# An antibody Fv against a gammaproteobacterial cytoplasmic protein: what each mutation taught

An exposed arginine in a loop is the most distinctive feature of this site. It offers the antibody a positive charge and a long, flat-sided side chain, and it sits beside a helix that carries both acidic and basic residues. The target is a cytoplasmic protein from Gammaproteobacteria, and the binder is an antibody Fv made of a VH and a VL domain. The structures and binding effects described here were all computed; none was measured.

Target sequence: MPDYGEKKEQPVADRFLEIPWDALETDILHALVEEFVSREGTDYGSVELSLAEKAEQVISGVKNKRYVILFDQEMQSCHVADKNNWDDSVKRGL

Starting design, VH and VL: VH: EVQLVESGGGLVQPGGSLRLSCAASGYTSSYDSFHWVRQAPGKGLEWVARVIPYDDSTSYNQKFKGRFTLSVDNSKNTAYLQMNSLRAEDTAVYYCARETLLWWGQGTLVTVSS VL: DIQMTQSPSSLSASVGDRVTITCRSSQSLLDSNGNNRLHWYQQKPGKAPKLLIYTADVLQSGVPSRFSGSGSGTDFTLTISSLQPEDFATYFCSQNYGSVYTFGQGTKVEIK

In silico complex, binder last:
Amino acid sequence: MPDYGEKKEQPVADRFLEIPWDALETDILHALVEEFVSREGTDYGSVELSLAEKAEQVISGVKNKRYVILFDQEMQSCHVADKNNWDDSVKRGL
Amino acid sequence: EVQLVESGGGLVQPGGSLRLSCAASGYTSSYDSFHWVRQAPGKGLEWVARVIPYDDSTSYNQKFKGRFTLSVDNSKNTAYLQMNSLRAEDTAVYYCARETLLWWGQGTLVTVSS
Amino acid sequence: DIQMTQSPSSLSASVGDRVTITCRSSQSLLDSNGNNRLHWYQQKPGKAPKLLIYTADVLQSGVPSRFSGSGSGTDFTLTISSLQPEDFATYFCSQNYGSVYTFGQGTKVEIK
Repeated sequence: MPDYGEKKEQPVADRFLEIPWDALETDILHALVEEFVSREGTDYGSVELSLAEKAEQVISGVKNKRYVILFDQEMQSCHVADKNNWDDSVKRGL
Repeated sequence: EVQLVESGGGLVQPGGSLRLSCAASGYTSSYDSFHWVRQAPGKGLEWVARVIPYDDSTSYNQKFKGRFTLSVDNSKNTAYLQMNSLRAEDTAVYYCARETLLWWGQGTLVTVSS
Repeated sequence: DIQMTQSPSSLSASVGDRVTITCRSSQSLLDSNGNNRLHWYQQKPGKAPKLLIYTADVLQSGVPSRFSGSGSGTDFTLTISSLQPEDFATYFCSQNYGSVYTFGQGTKVEIK
């Protein structure tokens, strides 16, 4: 008989680590932010922003705790995420 | 922690010019914008302009475009506000701020008077 | 430009009072990332402004928990749950939707 158990739900806090933004080298922080900005390329407002303007806002958001930097231990990569969404995910995983 | 020191304020006659400086120290990123915000005596805050060191791009309050020019010297981590054709209503404390107005200097007073 | 209107322009309150200040924008401040580009500042006489609340509802480090922000789109609120003597100051909202910044006219909070 196959010995396959039900997959255990892993708390998001076990898979993802929050990385302080000031623990990253500046060029690494810039690369993460630039990747995030390039994926979020749709403007919904009346003002078109440049890459530098979008990056400035995201970096300010990281420094002001609107965003968090997460290390995915499974994928072995970092990404920028919304702090409220992260906090909600942590609450649901408890 | 970021520290900001403004300088270059003073008394000037109408029609004159001044150049304000804002020297920044502490952690910095080329995406961290420099801003100028002013406050006339007893009045509210008025945003003037900002520059992003990464590409020297600027954005101005349209009220000041043409008279005020904002620039950055990345080798000194310093921003400059060149103010020309000054008027009495330009009398204010001029604050330097950084990182989308997170860090503020103590301000420098500009008085435009005959 | 996006106009920012604060209410009230001034108020008098006693230590321990709950204080509510509102800020209304002429258009939505919700950006494509889902952030309300609205911030709250405190300014004491003779001092530079100090950031209290980032993007409507994120409390800054070192700011007492009696301060909170709420709202979305065009209507925003700053609340001081129990006013303290050091909170007598002028409060400003600001917006940075896009590349142009504007401030509300300010709300002066005075001792009753």

Binder residues are numbered sequentially along each chain, not by an antibody numbering scheme. The arginine is target Arg66. In the starting design, VL surrounded it with Asn35, Tyr54, Thr55 and Asp57, the last through a salt bridge. VH covered the helix: Ile52 lay over Ala52, Glu53 and Glu56, while Asp32 and Glu99 paired with Lys63. Each variant below was compared with the parent, meaning the best design up to that point.

## 1. V58F in VL

Val58, in CDR-L2, rested against target Lys65 and made no other contact. The mutation replaced it with a larger, aromatic side chain.

Where V58F was made, this binder's predicted affinity climbed, and the variant became the new parent. Phe58 reached Lys65, Arg66 and Lys83. The likely reason is the broader surface that an aromatic ring offers to the long side chains of lysine and arginine. Elsewhere, VL Tyr101 gained a hydrogen bond to Glu56, although VL Ser61 lost its bond to Lys65.

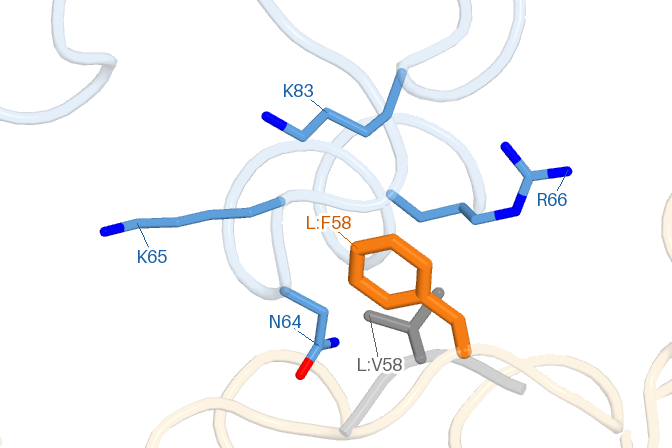
VL V58F near target Lys65, Arg66 and Lys83, with the old side chain in gray, the new one in orange and target residues in blue. In every panel, a dashed line is a polar contact in that particular model; the text counts only contacts that most of the models share.

## 2. Y54A + L101I in VH, Y97R in VL

Tyr54 in CDR-H2 only grazed target Glu34 and Ala52, and Leu101 in CDR-H3 had no steady contact. Tyr97 in CDR-L3 lay against Tyr44 and Gly45, with a side-chain hydrogen bond to the backbone of Gly45.

Predicted binding verdict for Y54A + L101I + Y97R: steady. The parent was kept. Ala54 and Ile101 had no steady target contact, and Arg97 made only marginal ones with Asp43, Val47, Leu49 and Gln57. The two VH positions had little to lose, which may be why the change was tolerated.

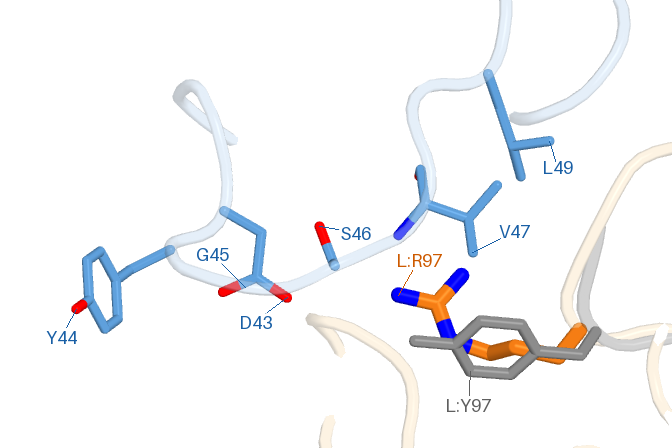
VL Y97R beside target Asp43, Tyr44, Gly45, Val47 and Leu49.

## 3. F58Q in VL

This mutation returned to CDR-L2, where the parent's Phe58 covered Lys65, Arg66 and Lys83. Glutamine is polar and has no ring.

The predicted outcome of F58Q was a large loss of binding to the target, so the parent stayed in place. Gln58 kept only a glancing contact with Asn84. Losing the aromatic surface over the basic residues probably explains much of the drop. Contacts also thinned elsewhere, including that of VH Ile52 with Glu56.

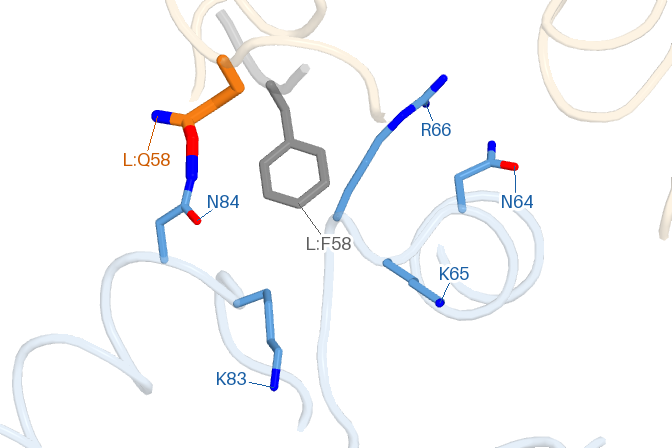
VL F58Q near target Lys65, Arg66, Lys83 and Asn84.

## 4. I52F in VH

Ile52, in CDR-H2, packed over target Ala52, Glu53 and Glu56 on the helix. Phenylalanine kept the position hydrophobic but made it larger and aromatic.

Relative to the parent, I52F was predicted to make the binder a far poorer binder of the target, and it was not carried forward. The model could not place this variant reliably, so there were no new contacts to read and the cause remains open.

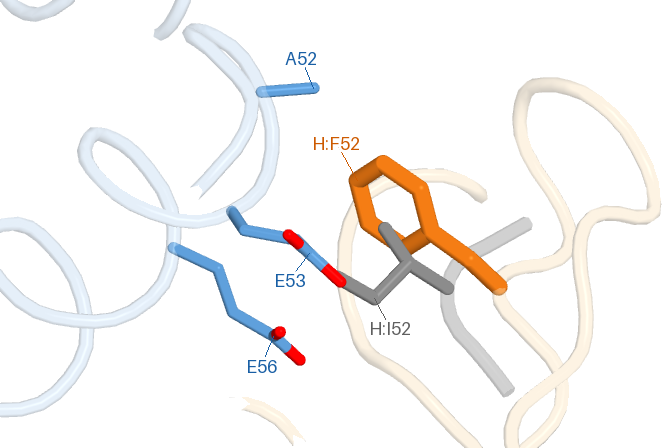
VH I52F at target Ala52, Glu53 and Glu56.

## 5. Y97F in VL

Tyr97 again, this time alone. In the parent it lay against Tyr44 and Gly45, and its hydroxyl allowed a hydrogen bond to the backbone of Gly45. Phenylalanine keeps the ring but lacks the hydroxyl.

Where Y97F was made, this binder's predicted affinity was preserved, and the parent did not change. Phe97 still lay against Tyr44 and Gly45 without the hydrogen bond, which suggests that the bond contributed little.

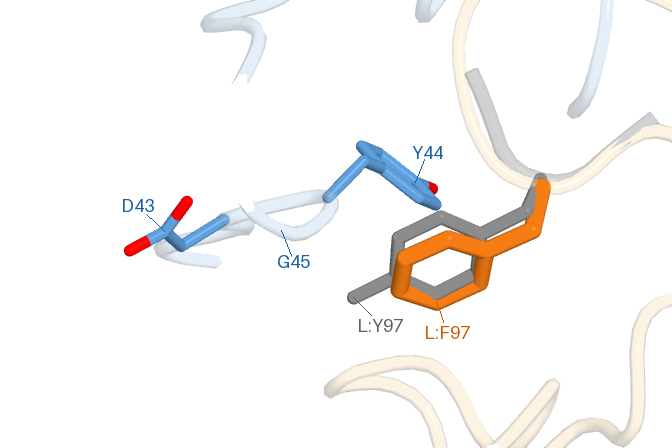
VL Y97F beside target Asp43, Tyr44 and Gly45.

## 6. D32G + T100V in VH, Y97F in VL

Asp32 in CDR-H1 held a salt bridge with target Lys63, and Thr100 in CDR-H3 touched Ser60. Tyr97 had the contacts described above.

Predicted binding verdict for D32G + T100V + Y97F: much worsened. The parent was retained. The binder shifted on the target, none of the three new residues kept a steady contact, and VH Ser33 and Ile52 lost packing against Glu56. Y97F alone had been neutral, so suspicion falls on the VH pair. Losing the charge opposite Lys63 is one plausible cause, but the two mutations were not separated.

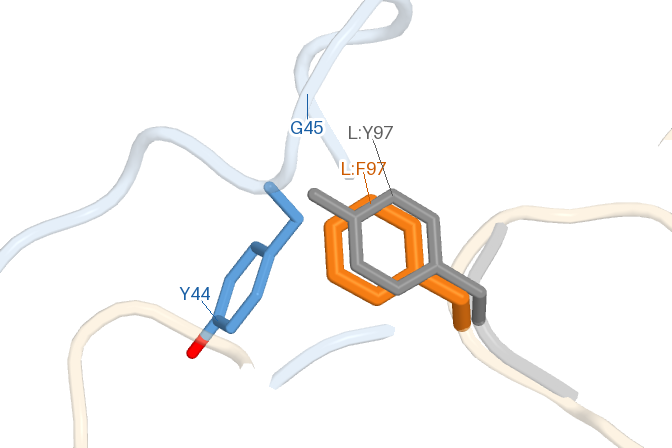
VL Y97F from the triple variant, beside target Tyr44 and Gly45.

## 7. S33Y in VH, R37F + Y97F in VL

Ser33, in CDR-H1, was hydrogen-bonded to target Glu56 and packed against it. Arg37 in CDR-L1 lay on Gln57, and Tyr97 sat at Tyr44 and Gly45.

The predicted outcome of S33Y + R37F + Y97F was a large loss of binding to the target, leaving the parent as it was. No trustworthy pose emerged, so the new contacts are unknown. With Y97F harmless alone, the trouble probably involved S33Y, R37F or both.

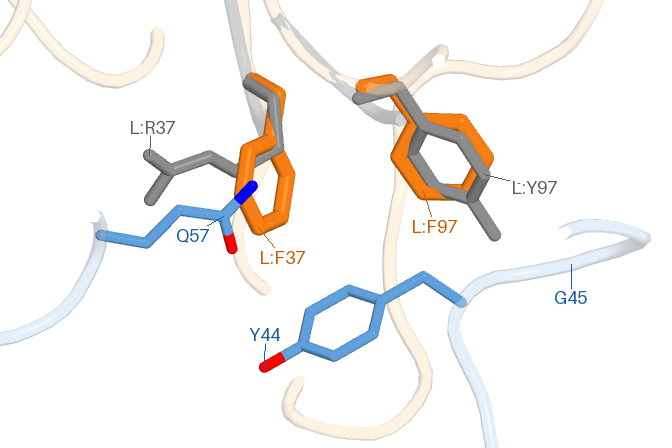
VL Y97F and R37F laid onto the earlier design's pose, near target Tyr44, Gly45 and Gln57.

## 8. I52V + T100H in VH, Y54F in VL

Ile52 covered Ala52, Glu53 and Glu56, and Thr100 touched Ser60. VL Tyr54, a framework residue, was hydrogen-bonded to the backbone of Gly61 and lay against Gly61, Asn64 and Arg66.

Relative to the parent, I52V + T100H + Y54F was predicted to make the binder a far poorer binder of the target, and the parent was kept. The placement was too uncertain to show contacts. Y54F removed a hydroxyl that had been in use, but the loss cannot be assigned to any one mutation.

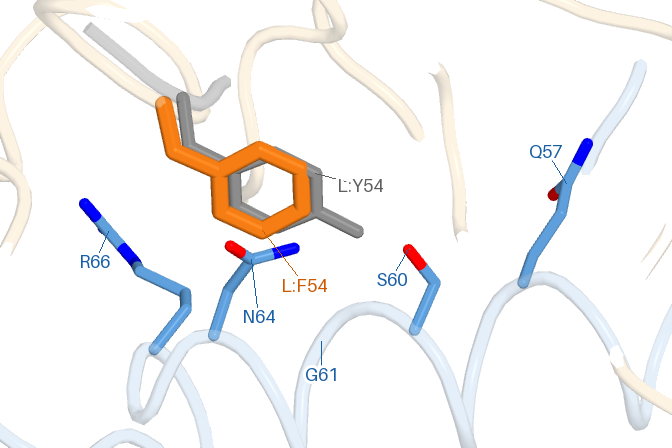
VL Y54F near target Gly61, Asn64 and Arg66.

## 9. N35F in VL

Asn35, in CDR-L1, formed hydrogen bonds to target Arg66 and Tyr67. Phenylalanine gave up that polarity for an aromatic ring.

Where N35F was made, this binder's predicted affinity climbed, and the variant, which also carried V58F, became the new parent. Phe35 lay against Arg66, Tyr67 and Asp82. Aromatic contact with Arg66 and Tyr67 probably outweighed the lost hydrogen bonds. Nearby, VL Arg37 gained a hydrogen bond to Tyr67, while Phe58 lost its contact with Lys83.

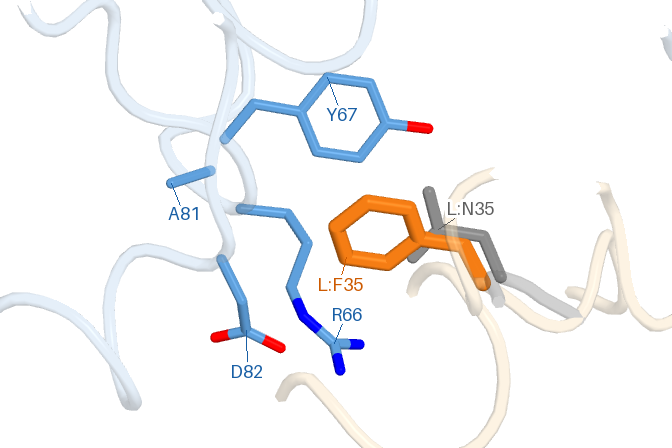
VL N35F near target Arg66, Tyr67, Ala81 and Asp82.

## 10. S30R in VH, F35Y + F58I in VL

Ser30, in CDR-H1, only brushed target His30. Phe35 packed on Arg66, Tyr67 and Asp82, and Phe58 on Lys65 and Arg66.

Predicted binding verdict for S30R + F35Y + F58I: much worsened. The parent stood. The model settled on no dependable pose. F58I removed an aromatic ring from the basic patch, which may have contributed, but the three effects cannot be told apart.

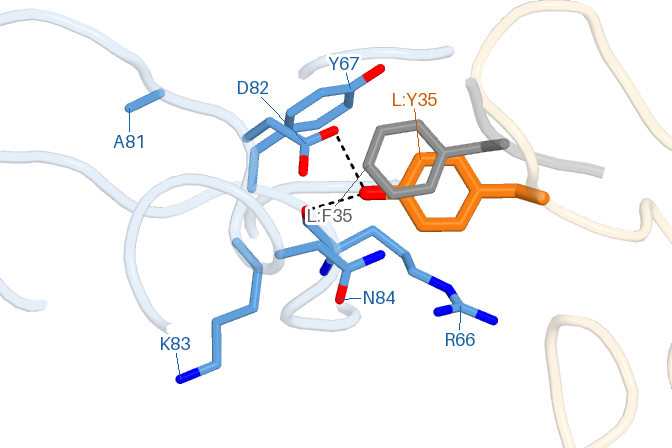
VL F35Y near target Arg66, Tyr67, Ala81 and Asp82.

## 11. Y31F in VH

Tyr31, in CDR-H1, lay across target His30, Glu34, Ala52, Ala55 and Ile59, and was hydrogen-bonded to Glu34. The mutation removed only its hydroxyl.

The predicted outcome of Y31F was a loss of binding to the target, and the parent was not replaced. Phe31 kept His30, Ala52, Ala55 and Ile59 but lost Glu34, and three VL contacts around Gly41, Asp43 and Tyr44 disappeared. Loss of the polar link to Glu34 is the likeliest local reason.

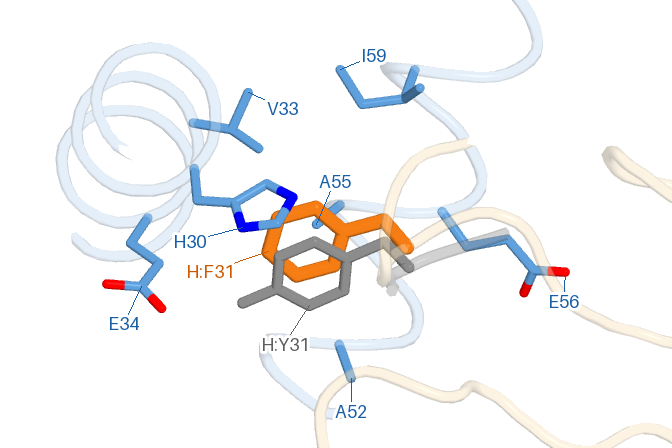
VH Y31F near target His30, Glu34, Ala52, Ala55 and Ile59.

## 12. I52W in VH

Ile52 still covered Ala52, Glu53 and Glu56 in this parent. Tryptophan offered the largest aromatic surface available at that spot.

Relative to the parent, I52W was predicted to make the binder a far poorer binder of the target, and it was set aside. No convincing pose was found, so the contacts do not explain the result.

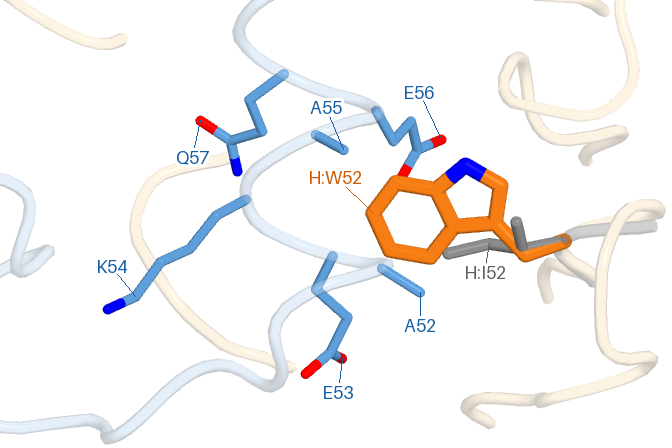
VH I52W laid onto the earlier design's pose, near target Ala52, Glu53 and Glu56.

## 13. V100T in VL

Val100, in CDR-L3, had no steady contact with the target. Threonine is similar in size but more polar.

Where V100T was made, this binder's predicted affinity was preserved, and the parent carried on. Thr100 also had no steady target contact, which fits the lack of effect.

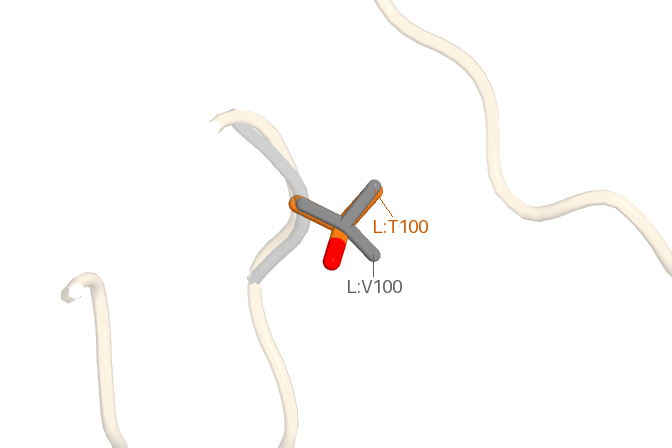
VL V100T, with no target residue close enough to be drawn.

## 14. S33R in VH

Ser33 remained hydrogen-bonded to target Glu56 and packed against it. Arginine brought a positive charge towards that acid, along with far more bulk.

Predicted binding verdict for S33R: much worsened. The parent was unchanged. The pose could not be trusted, so any pairing with Glu56 is unknown. Bulk at a position that had held a small serine is a possible cause.

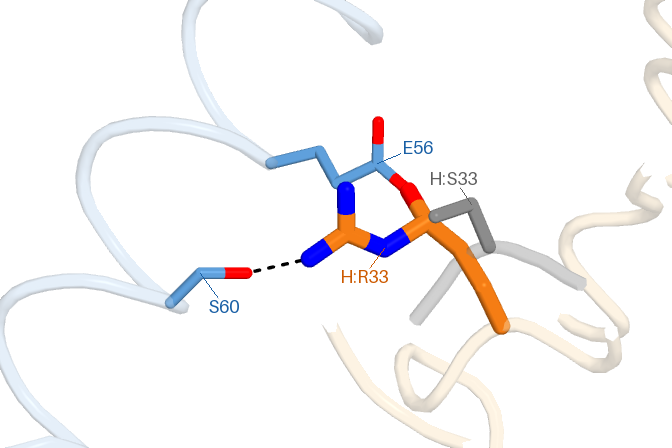
VH S33R near target Glu56 and Ser60.

## 15. Y31R + E99R in VH, F58L in VL

Tyr31 had its broad contact with the helices and its hydrogen bond to Glu34. Glu99, in CDR-H3, formed a salt bridge with target Lys63, and VL Phe58 lay on Lys65 and Arg66.

The predicted outcome of Y31R + E99R + F58L was a large loss of binding to the target, and the parent remained. No reliable pose was available. E99R placed a positive charge where a negative one had faced Lys63, a plausible source of repulsion, though the other two mutations may have mattered as much.

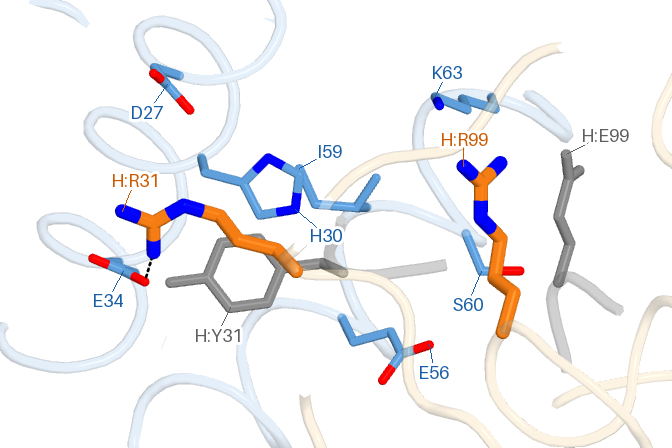
VH Y31R and E99R near target His30, Glu34, Ile59 and Lys63.

## 16. S33N in VH, F35I + Q60D in VL

Ser33 contacted Glu56, Phe35 packed on Arg66, Tyr67 and Asp82, and VL Gln60, in CDR-L2, was hydrogen-bonded to target Asn64.

Relative to the parent, S33N + F35I + Q60D was predicted to make the binder a poorer binder of the target, so the parent was kept. Asn33 and Asp60 preserved the old hydrogen bonds, but Ile35 merely skimmed Arg66 and Tyr67. The weaker contact at position 35 is the clearest local deficit, though VH Ile52 also lost Glu56.

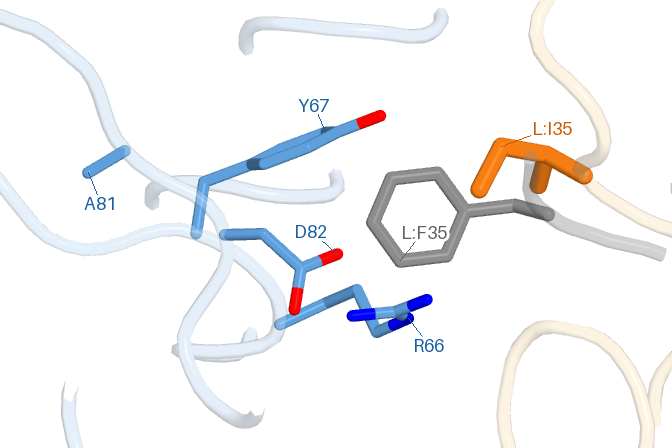
VL F35I near target Arg66, Tyr67, Ala81 and Asp82.

## 17. I52W in VH, R37Q + S99K in VL

Ile52 covered Ala52, Glu53 and Glu56. Arg37 lay on Tyr44 and Gln57, with hydrogen bonds to Gln57 and Tyr67. Ser99, in CDR-L3, only just reached Leu49 and Glu53.

Where I52W + R37Q + S99K was made, this binder's predicted affinity climbed, and the variant became the new parent. Trp52 packed on the same three residues as Ile52, Gln37 kept the bond to Tyr67, and Lys99 lay on Val47 and Leu49 while forming a salt bridge with Glu53. That new charge pair may have helped. I52W alone had done badly, so its success here depended on its companions or on an uncertain prediction. Tyr31 lost Glu34 but gained Thr26.

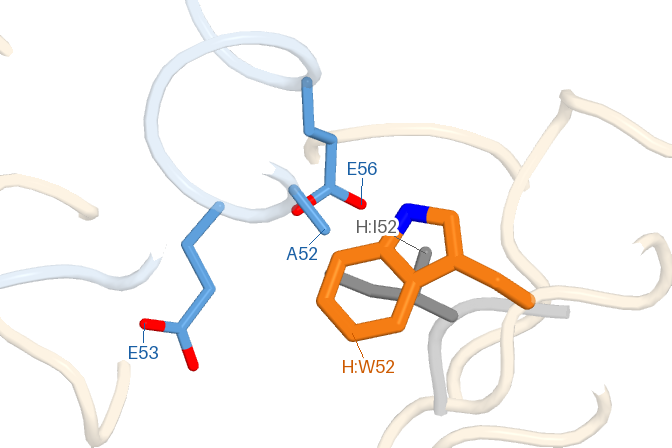
VH I52W at target Ala52, Glu53 and Glu56.

## 18. D57L in VL

Asp57, in CDR-L2, held the salt bridge with target Arg66. Leucine is similar in size but uncharged.

Predicted binding verdict for D57L: much worsened. The parent remained in place. No firm pose was obtained, but losing the negative charge opposite Arg66 is a simple and likely reason.

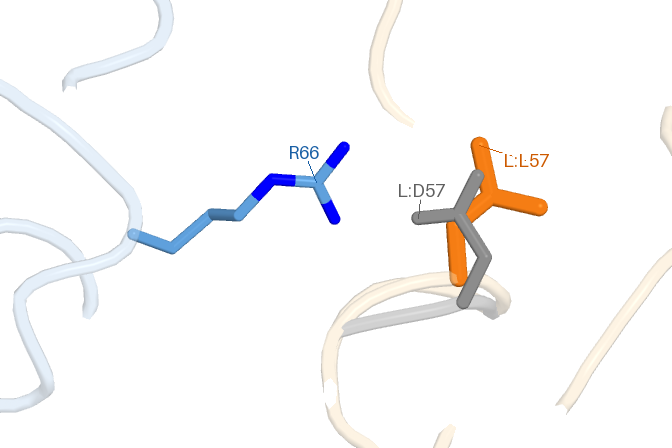
VL D57L laid onto the earlier design's pose, at target Arg66.

## The best design

The best design was the variant with I52W in VH and R37Q + S99K in VL, which also carried V58F and N35F in VL. It was predicted to bind far better than the starting design.

Final design, VH and VL: VH: EVQLVESGGGLVQPGGSLRLSCAASGYTSSYDSFHWVRQAPGKGLEWVARVWPYDDSTSYNQKFKGRFTLSVDNSKNTAYLQMNSLRAEDTAVYYCARETLLWWGQGTLVTVSS VL: DIQMTQSPSSLSASVGDRVTITCRSSQSLLDSNGFNQLHWYQQKPGKAPKLLIYTADFLQSGVPSRFSGSGSGTDFTLTISSLQPEDFATYFCSQNYGKVYTFGQGTKVEIK

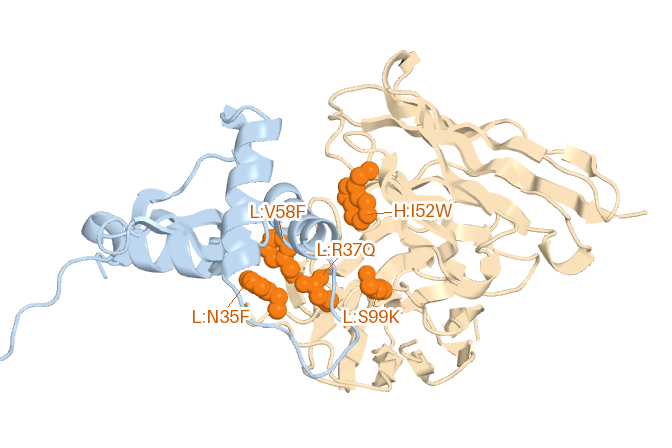
The whole final complex, with the target in pale blue, the binder in pale orange and the side chains that differ from the start as orange spheres.

## What this target wants from a binder

The predictions favor a VL that meets Arg66 with both charge and aromatic surface. Position 57 needs an acid. Position 58 favors phenylalanine: valine was weaker and glutamine much weaker, while isoleucine and leucine failed only in mixed variants. Position 35 also favors phenylalanine over asparagine, with isoleucine and tyrosine untested alone.

On VH, Tyr31 is preferred to phenylalanine, although the best design no longer used its bond to Glu34. Position 33 seems to want a small polar residue near Glu56, since arginine did badly alone and tyrosine did badly in company. Acids at 32 and 99 suit Lys63, though neither was tested alone, and Glu99 also sits close to Glu56, a like charge.

Position 52 calls for caution. Isoleucine served well, phenylalanine and tryptophan failed alone, and tryptophan was favored only alongside R37Q and S99K. A lysine at VL 99 is attractive for Glu53, but its separate value is unknown.

VL 97 and 100 tolerated change and are poor places to seek gains. The mutations to avoid are those that strip charge from Asp57, remove the ring at VL 58 or put bulk at VH 33.